# Refining a nanobody against a heavy metal transport/detoxification protein

The surface this nanobody covers belongs to a heavy metal transport/detoxification protein from Thermotogae. It combines a largely nonpolar patch around the start of a helix with a neighbouring strand that runs into an acidic tail. All structures and outcomes here are computed predictions, not measurements.

Target: MKIWIDGMSCEHCRKRVERQLEMLEEVRKVSVDLDSGIAFLSGAGLTPDRIVEAIKNAGYEVKEIEED

Starting nanobody: QVQLQESGGGLVQAGGSLRLSCAASGRTLSFFNVGWFRQAPGKEREFVAAILAVRNPTKYVDSVKGRFTISRDNSKNTVYLEMNSLKPEDTAVYYCGARRYTKDVSEVETRYDYWGQGTQVTVSS

Modelled complex:
Amino acid sequence: MKIWIDGMSCEHCRKRVERQLEMLEEVRKVSVDLDSGIAFLSGAGLTPDRIVEAIKNAGYEVKEIEED
Amino acid sequence: QVQLQESGGGLVQAGGSLRLSCAASGRTLSFFNVGWFRQAPGKEREFVAAILAVRNPTKYVDSVKGRFTISRDNSKNTVYLEMNSLKPEDTAVYYCGARRYTKDVSEVETRYDYWGQGTQVTVSS
């Protein structure tokens, strides 16, 4: 799954997003690429509402979500 | 890939109601924005309604506002278009299209990546 994130410009930003996504029990793996602004994640029972909420709690906005 | 199948079309008298279904297989619609479009003979496919994946915001073309309702049921992997107070001008083949979630509604058919085969709606006077 790919998640395009607006406003993430620093290493602390990347770590905050990573931490918030990792707190979701349905998430297995997270990799956040700062240069592209894309979070890559895998898991089971993922929902768009919870992903968007986690990224908003980190202080950022979701532009797009591509499942797979 | 996601496969889409429209159903629920048919012949109805003016003032009547129909509910269209857009059922998905191969993948869940829960991460997709879904739009309904329609095409009358000799015309271009036009936007009718859309529903976004996150929190289900909706948008309608002005000519159907107050008469049509789009909704999503993720447990059935299906999006619906409830059509009330139907008019002969609503006669068309209705298509559902899907695209990956974006924050903004798209009324442009080329922005949708997956399409059903369509269902015919005919409204007689």

Numbering is sequential along each chain, and residues belong to the nanobody unless marked as the target's. Each step modifies the working design, the best so far, and is compared with it.

## 1. R27H+A53I

The predicted effect of R27H+A53I on binding is a large reduction. R27 in CDR1 forms a salt bridge with target D68 and a hydrogen bond to the backbone of target E67, while A53 in CDR2 grazes target P48 and D49. The variant cannot be placed reliably. Lost charge or added bulk could be responsible, and the starting design stays.

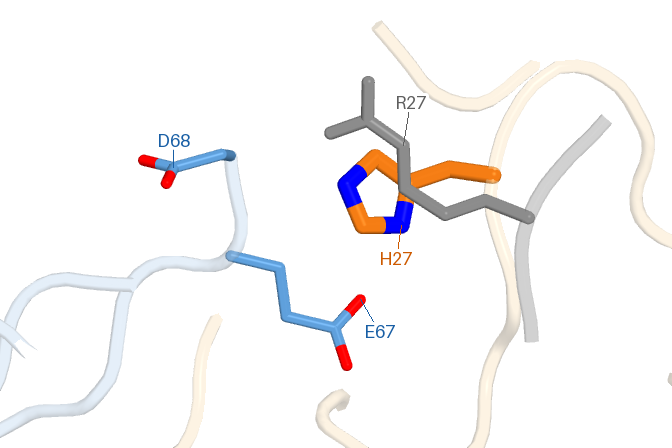
R27H near target E67 and D68, with the old side chain gray, the new one orange and target residues blue. Dashes in these pictures mark polar contacts in a single prediction; only those that persist from model to model count as bonds in the text.

## 2. K103N

The K103N change seems to help predicted binding. In CDR3, K103 makes a backbone-to-backbone hydrogen bond with target K63. Asparagine keeps it, packs against that lysine and adds a hydrogen bond to the backbone of target V62. A short, neutral amide plausibly suits this strand better than another positive charge. K103N joins the working design.

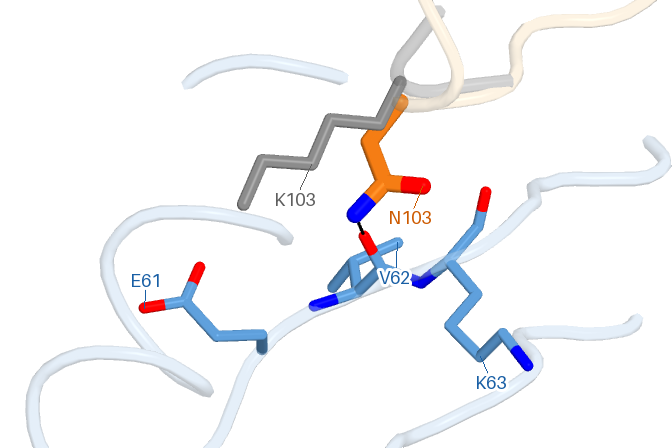
K103N beside target E61, V62 and K63.

## 3. Y101N

Y101N is expected to be highly detrimental to binding. Y101 in CDR3 rests against target I65, and their backbones share a hydrogen bond. Asparagine could in principle keep that bond, yet no dependable complex emerges, suggesting that the side chain matters too. Y101 stays.

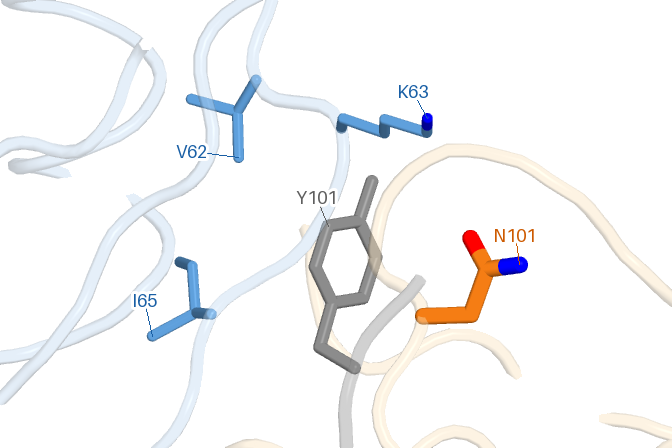
Y101N beside target V62, K63 and I65.

## 4. R55H+T102Y

When introduced together, R55H+T102Y improve modelled binding. In CDR2, H55 keeps arginine's backbone hydrogen bond to target D49 and adds packing against it. In CDR3, T102 only brushes the target strand, whereas Y102 lies against target E64 and hydrogen-bonds to it. Either ring may supply the gain through closer contact, and both are carried forward.

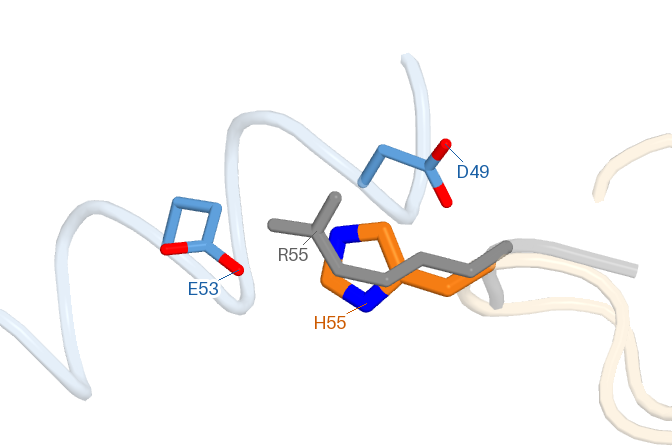
R55H near target D49 and E53.

## 5. A53S+Y102F

The A53S+Y102F variant is a weaker predicted binder than the working design. Like alanine, S53 hardly meets target P48 and D49. F102 still packs against target E64 but lacks the hydroxyl that bonded to it. That loss may contribute, though serine's added polarity could also be the cause. Neither is kept.

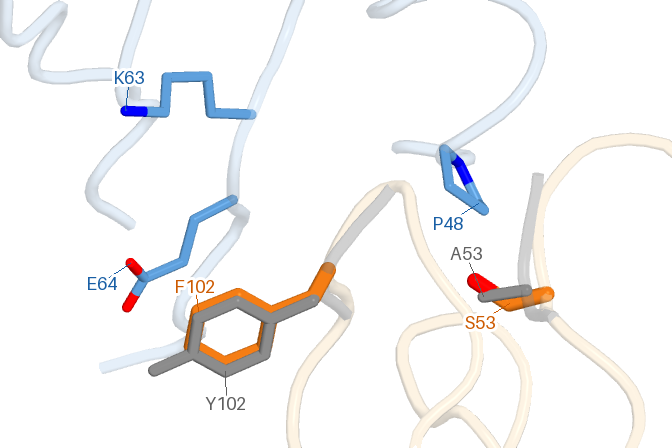
A53S+Y102F with target P48, K63 and E64.

## 6. Y101I+N103D

The computed effect of Y101I+N103D is a steep drop in binding. I101 retains the backbone bond and packing with target I65, but trades contact with target E64 for target P48. D103 loses asparagine's backbone bond and packing with target K63. A looser hold on the strand is a plausible cause, and the pair is discarded.

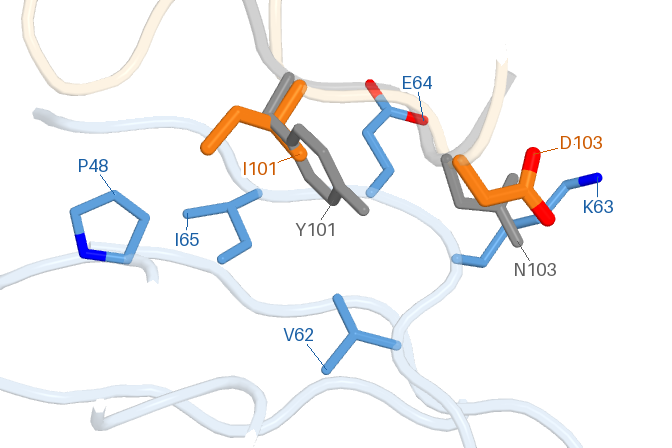
Y101I+N103D with target P48 and V62 through I65.

## 7. R27Q+R100D

The R27Q+R100D change seems to hurt predicted binding badly. In the working design, R27 now forms a salt bridge with target E67, and R100 in CDR3 pairs with target E64 and E66. The variant has no trustworthy placement, perhaps because it removes positive charges and brings a negative one to an acidic stretch. It is set aside.

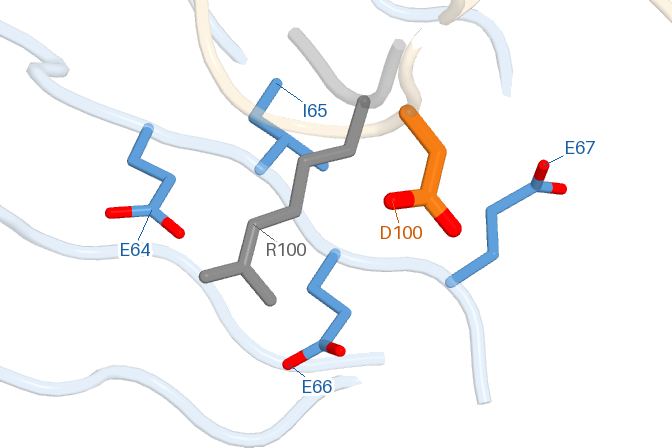
R100D near target E64 through E67, with the variant overlaid on the earlier design's pose.

## 8. R27K+F31R

R27K+F31R is predicted to be very damaging to binding. F31 in CDR1 nestles among target M1, L46, T47, P48, I51, I65 and E67, and the variant's position is uncertain. Lysine preserves the charge facing target E67, so arginine in a mostly nonpolar pocket is the likelier culprit, although the pair cannot establish that. Both are dropped.

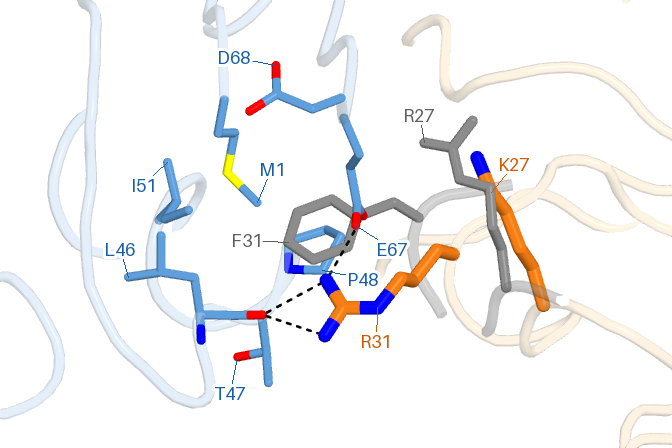
R27K+F31R with target residues including M1, L46, P48, I51 and E67.

## 9. F31A+Y101F

In this nanobody, F31A+Y101F severely impairs modelled binding. Alanine removes the ring that fills the target pocket, while phenylalanine removes the hydroxyl from the ring beside target E64 and I65. No reliable arrangement results, and either loss might be enough. The working design is unchanged.

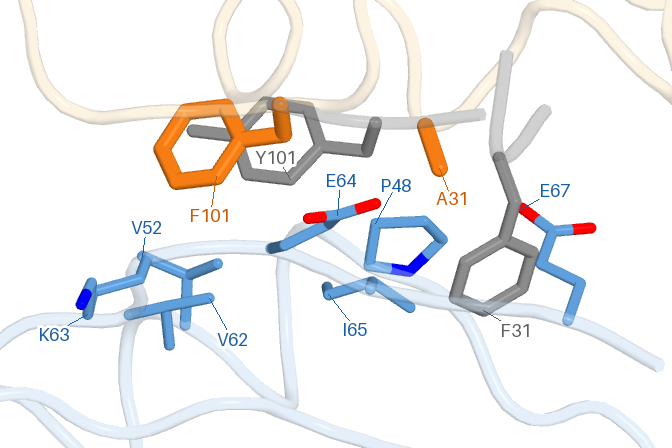
F31A+Y101F with target residues including P48, V52, V62 and I65.

## 10. Y102G+N103S

The Y102G+N103S variant is computed to bind more weakly. G102 gives up the packing and hydrogen bond with target E64, and S103 keeps only the backbone bond with target K63. Nearby, R99 gains a salt bridge to target E64, R100 shifts its packing from there to target W4, and V54 reaches target D49. These gains apparently fail to compensate for the smaller side chains, and neither substitution is retained.

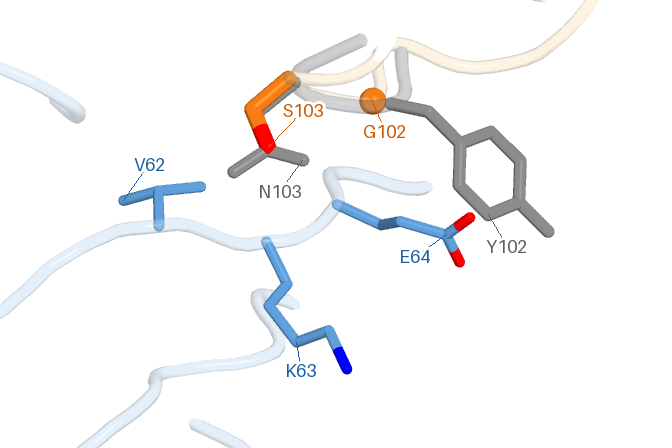
Y102G+N103S beside target V62, K63 and E64.

## 11. H55R+Y102S

The predicted effect of H55R+Y102S is roughly neutral. R55 keeps the backbone bond to target D49 but loses the packing and approaches the like-charged target K56. S102 gives up tyrosine's hold on target E64, while R99 gains a salt bridge to that glutamate, possibly offsetting the losses. The working design keeps H55 and Y102.

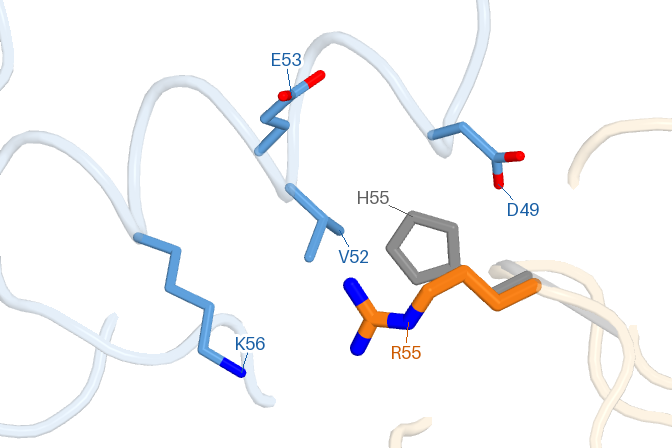
H55R near target D49, V52, E53 and K56.

## 12. F31V+F32M

The F31V+F32M change appears to do great harm to computed binding. F31 sits in the pocket around target L46 and I51, whereas F32 merely skims target E67. The variant finds no convincing fit. Valine may underfill the pocket, though methionine could also disturb CDR1. Both phenylalanines stay.

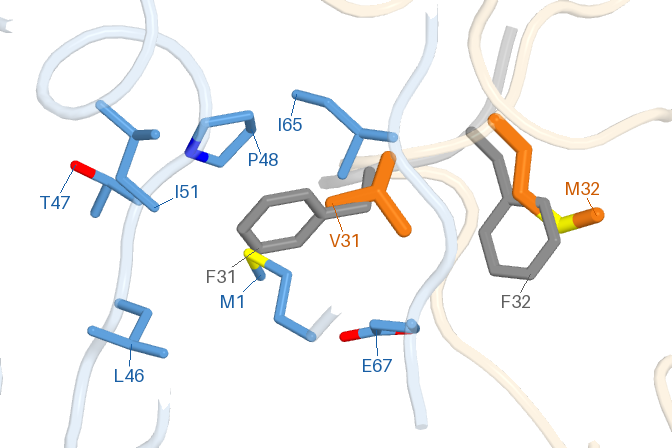
F31V+F32M with target residues including L46, I51, I65 and E67.

## 13. V54R

V54R is expected to be strongly detrimental to binding. V54 in CDR2 presses against target P48 and V52 on the helix. With arginine, the complex cannot be modelled with confidence, probably because a long, charged side chain fits poorly on this small nonpolar patch. Valine remains.

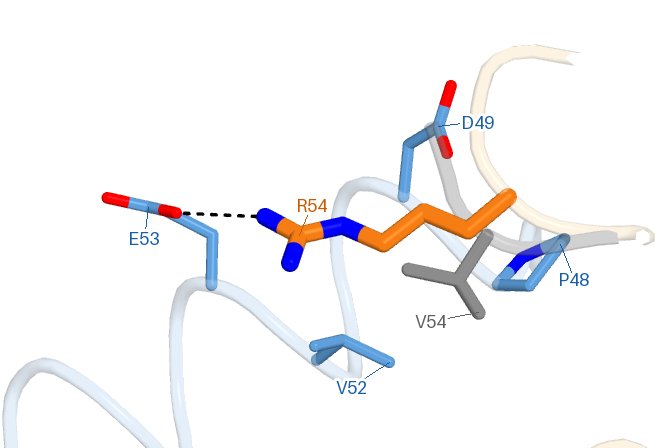
V54R near target P48, D49, V52 and E53.

## 14. S30I+R100Y

Once introduced, S30I+R100Y improves predicted binding. S30 in CDR1 scarcely reaches target P48, but I30 packs against both target T47 and P48. Y100 exchanges arginine's salt bridges for packing along target E66 and E67 and a hydrogen bond to the latter.

The neighbours adjust as well. R99 forms a salt bridge with target E64 as Y102 loses its hydrogen bond there, R27 adds packing on target E67, and Y101 contacts target V62. Broader packing may explain the gain, but neither substitution can be credited alone. Both enter the working design.

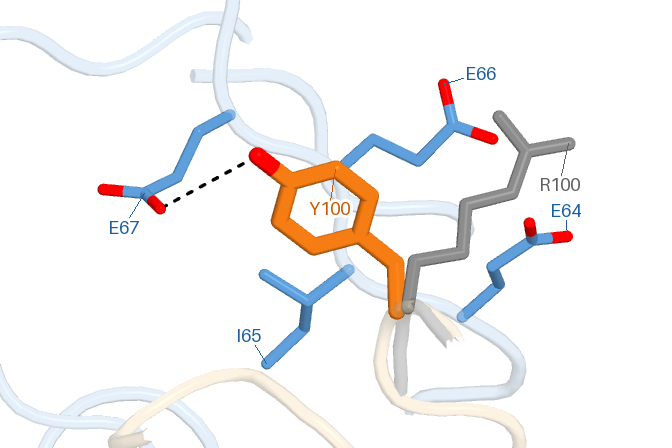
R100Y beside target E64 through E67.

## 15. Y101F

The Y101F variant is a far weaker predicted binder. Y101 lies against target V62, E64 and I65, and removing just its hydroxyl leaves no dependable complex. The contacts do not explain this, since its hydrogen bond to target I65 uses the backbone. Tyrosine is kept.

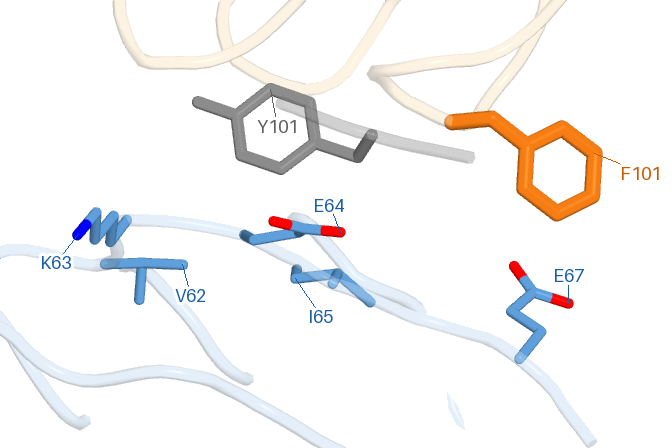
Y101F with target V62 through I65 and E67.

## 16. V54I

The modelled effect of V54I is a large loss of binding. Isoleucine still contacts target P48 and V52, but neighbouring H55 loses its backbone bond and packing with target D49. The extra carbon may nudge CDR2 away from the helix. V54 stays.

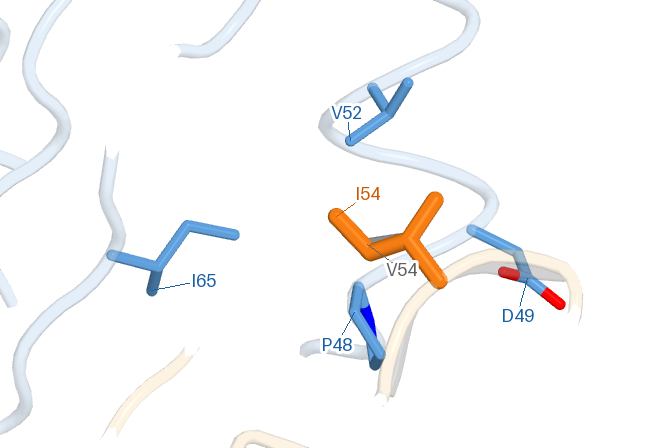
V54I near target P48, D49, V52 and I65.

## 17. R27M

The R27M change seems to hurt predicted binding greatly. R27 packs against target E67 and forms a salt bridge with it, whereas methionine makes no lasting contact. The nanobody shifts, and F31 also loses touch with target E67. A long side chain without arginine's charged tip is apparently insufficient, and R27 remains.

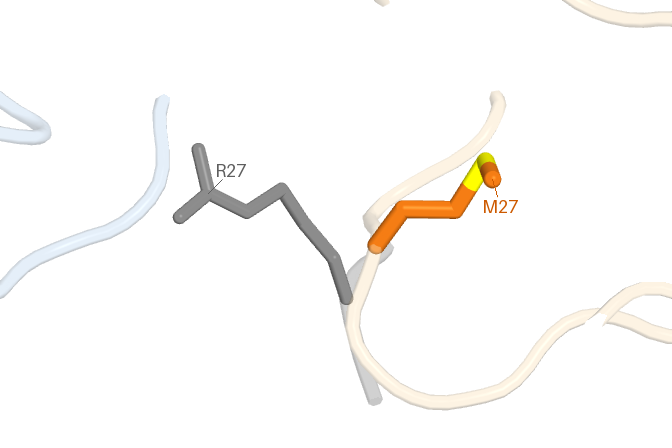
R27M with the old binder overlaid on the new pose and no target residue near enough to draw.

## 18. F31L

F31L is predicted to be highly detrimental to binding. Leucine keeps a nonpolar side chain for the pocket lined by target M1, L46, I51 and I65, yet the variant cannot be placed reliably. The pocket seems to need phenylalanine's size or flat shape as well. F31 is retained.

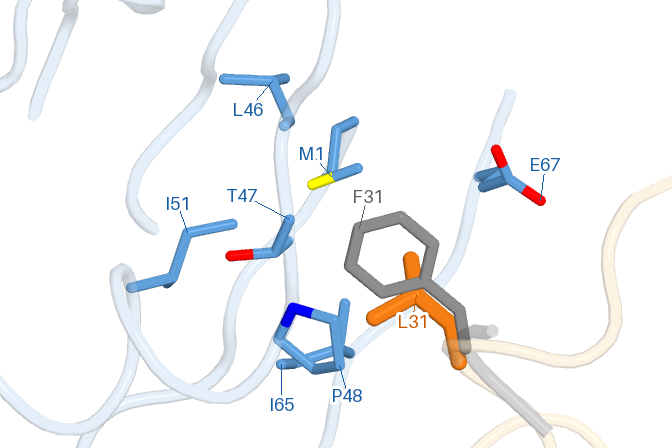
F31L near target residues including M1, L46, I51 and I65, with the variant overlaid on the earlier design's pose.

## What this target wants from a binder

The best design carries S30I+R55H+R100Y+T102Y+K103N. It has a confidently modelled interface and is predicted to bind far better than the starting nanobody.

Final nanobody: QVQLQESGGGLVQAGGSLRLSCAASGRTLIFFNVGWFRQAPGKEREFVAAILAVHNPTKYVDSVKGRFTISRDNSKNTVYLEMNSLKPEDTAVYYCGARYYYNDVSEVETRYDYWGQGTQVTVSS

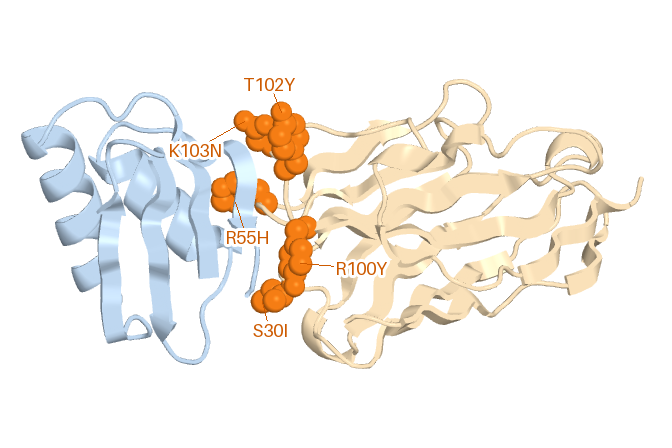
The final complex, with the target pale blue, the nanobody pale orange and side chains that differ from the start as orange spheres.

The predictions favor keeping the original anchors: arginine at binder position 27 for the acidic tail, phenylalanine at 31 for the nonpolar pocket, a compact valine at 54 against the helix, and tyrosine at 101 along the strand.

Around these, they favor a neutral amide at 103 beside target V62 and K63. They also favor added packing from nonpolar I30 and the rings of H55, Y100 and Y102, although these gains come only from paired substitutions, and H55 and Y102 can be replaced together with little predicted change.

The predictions argue against arginine on the nonpolar patches, trading positive charge for negative near the acidic stretch, and shrinking positions 102 and 103 together. Even conservative changes at the anchors are best avoided: F31L, V54I and Y101F each sharply reduce predicted binding on their own.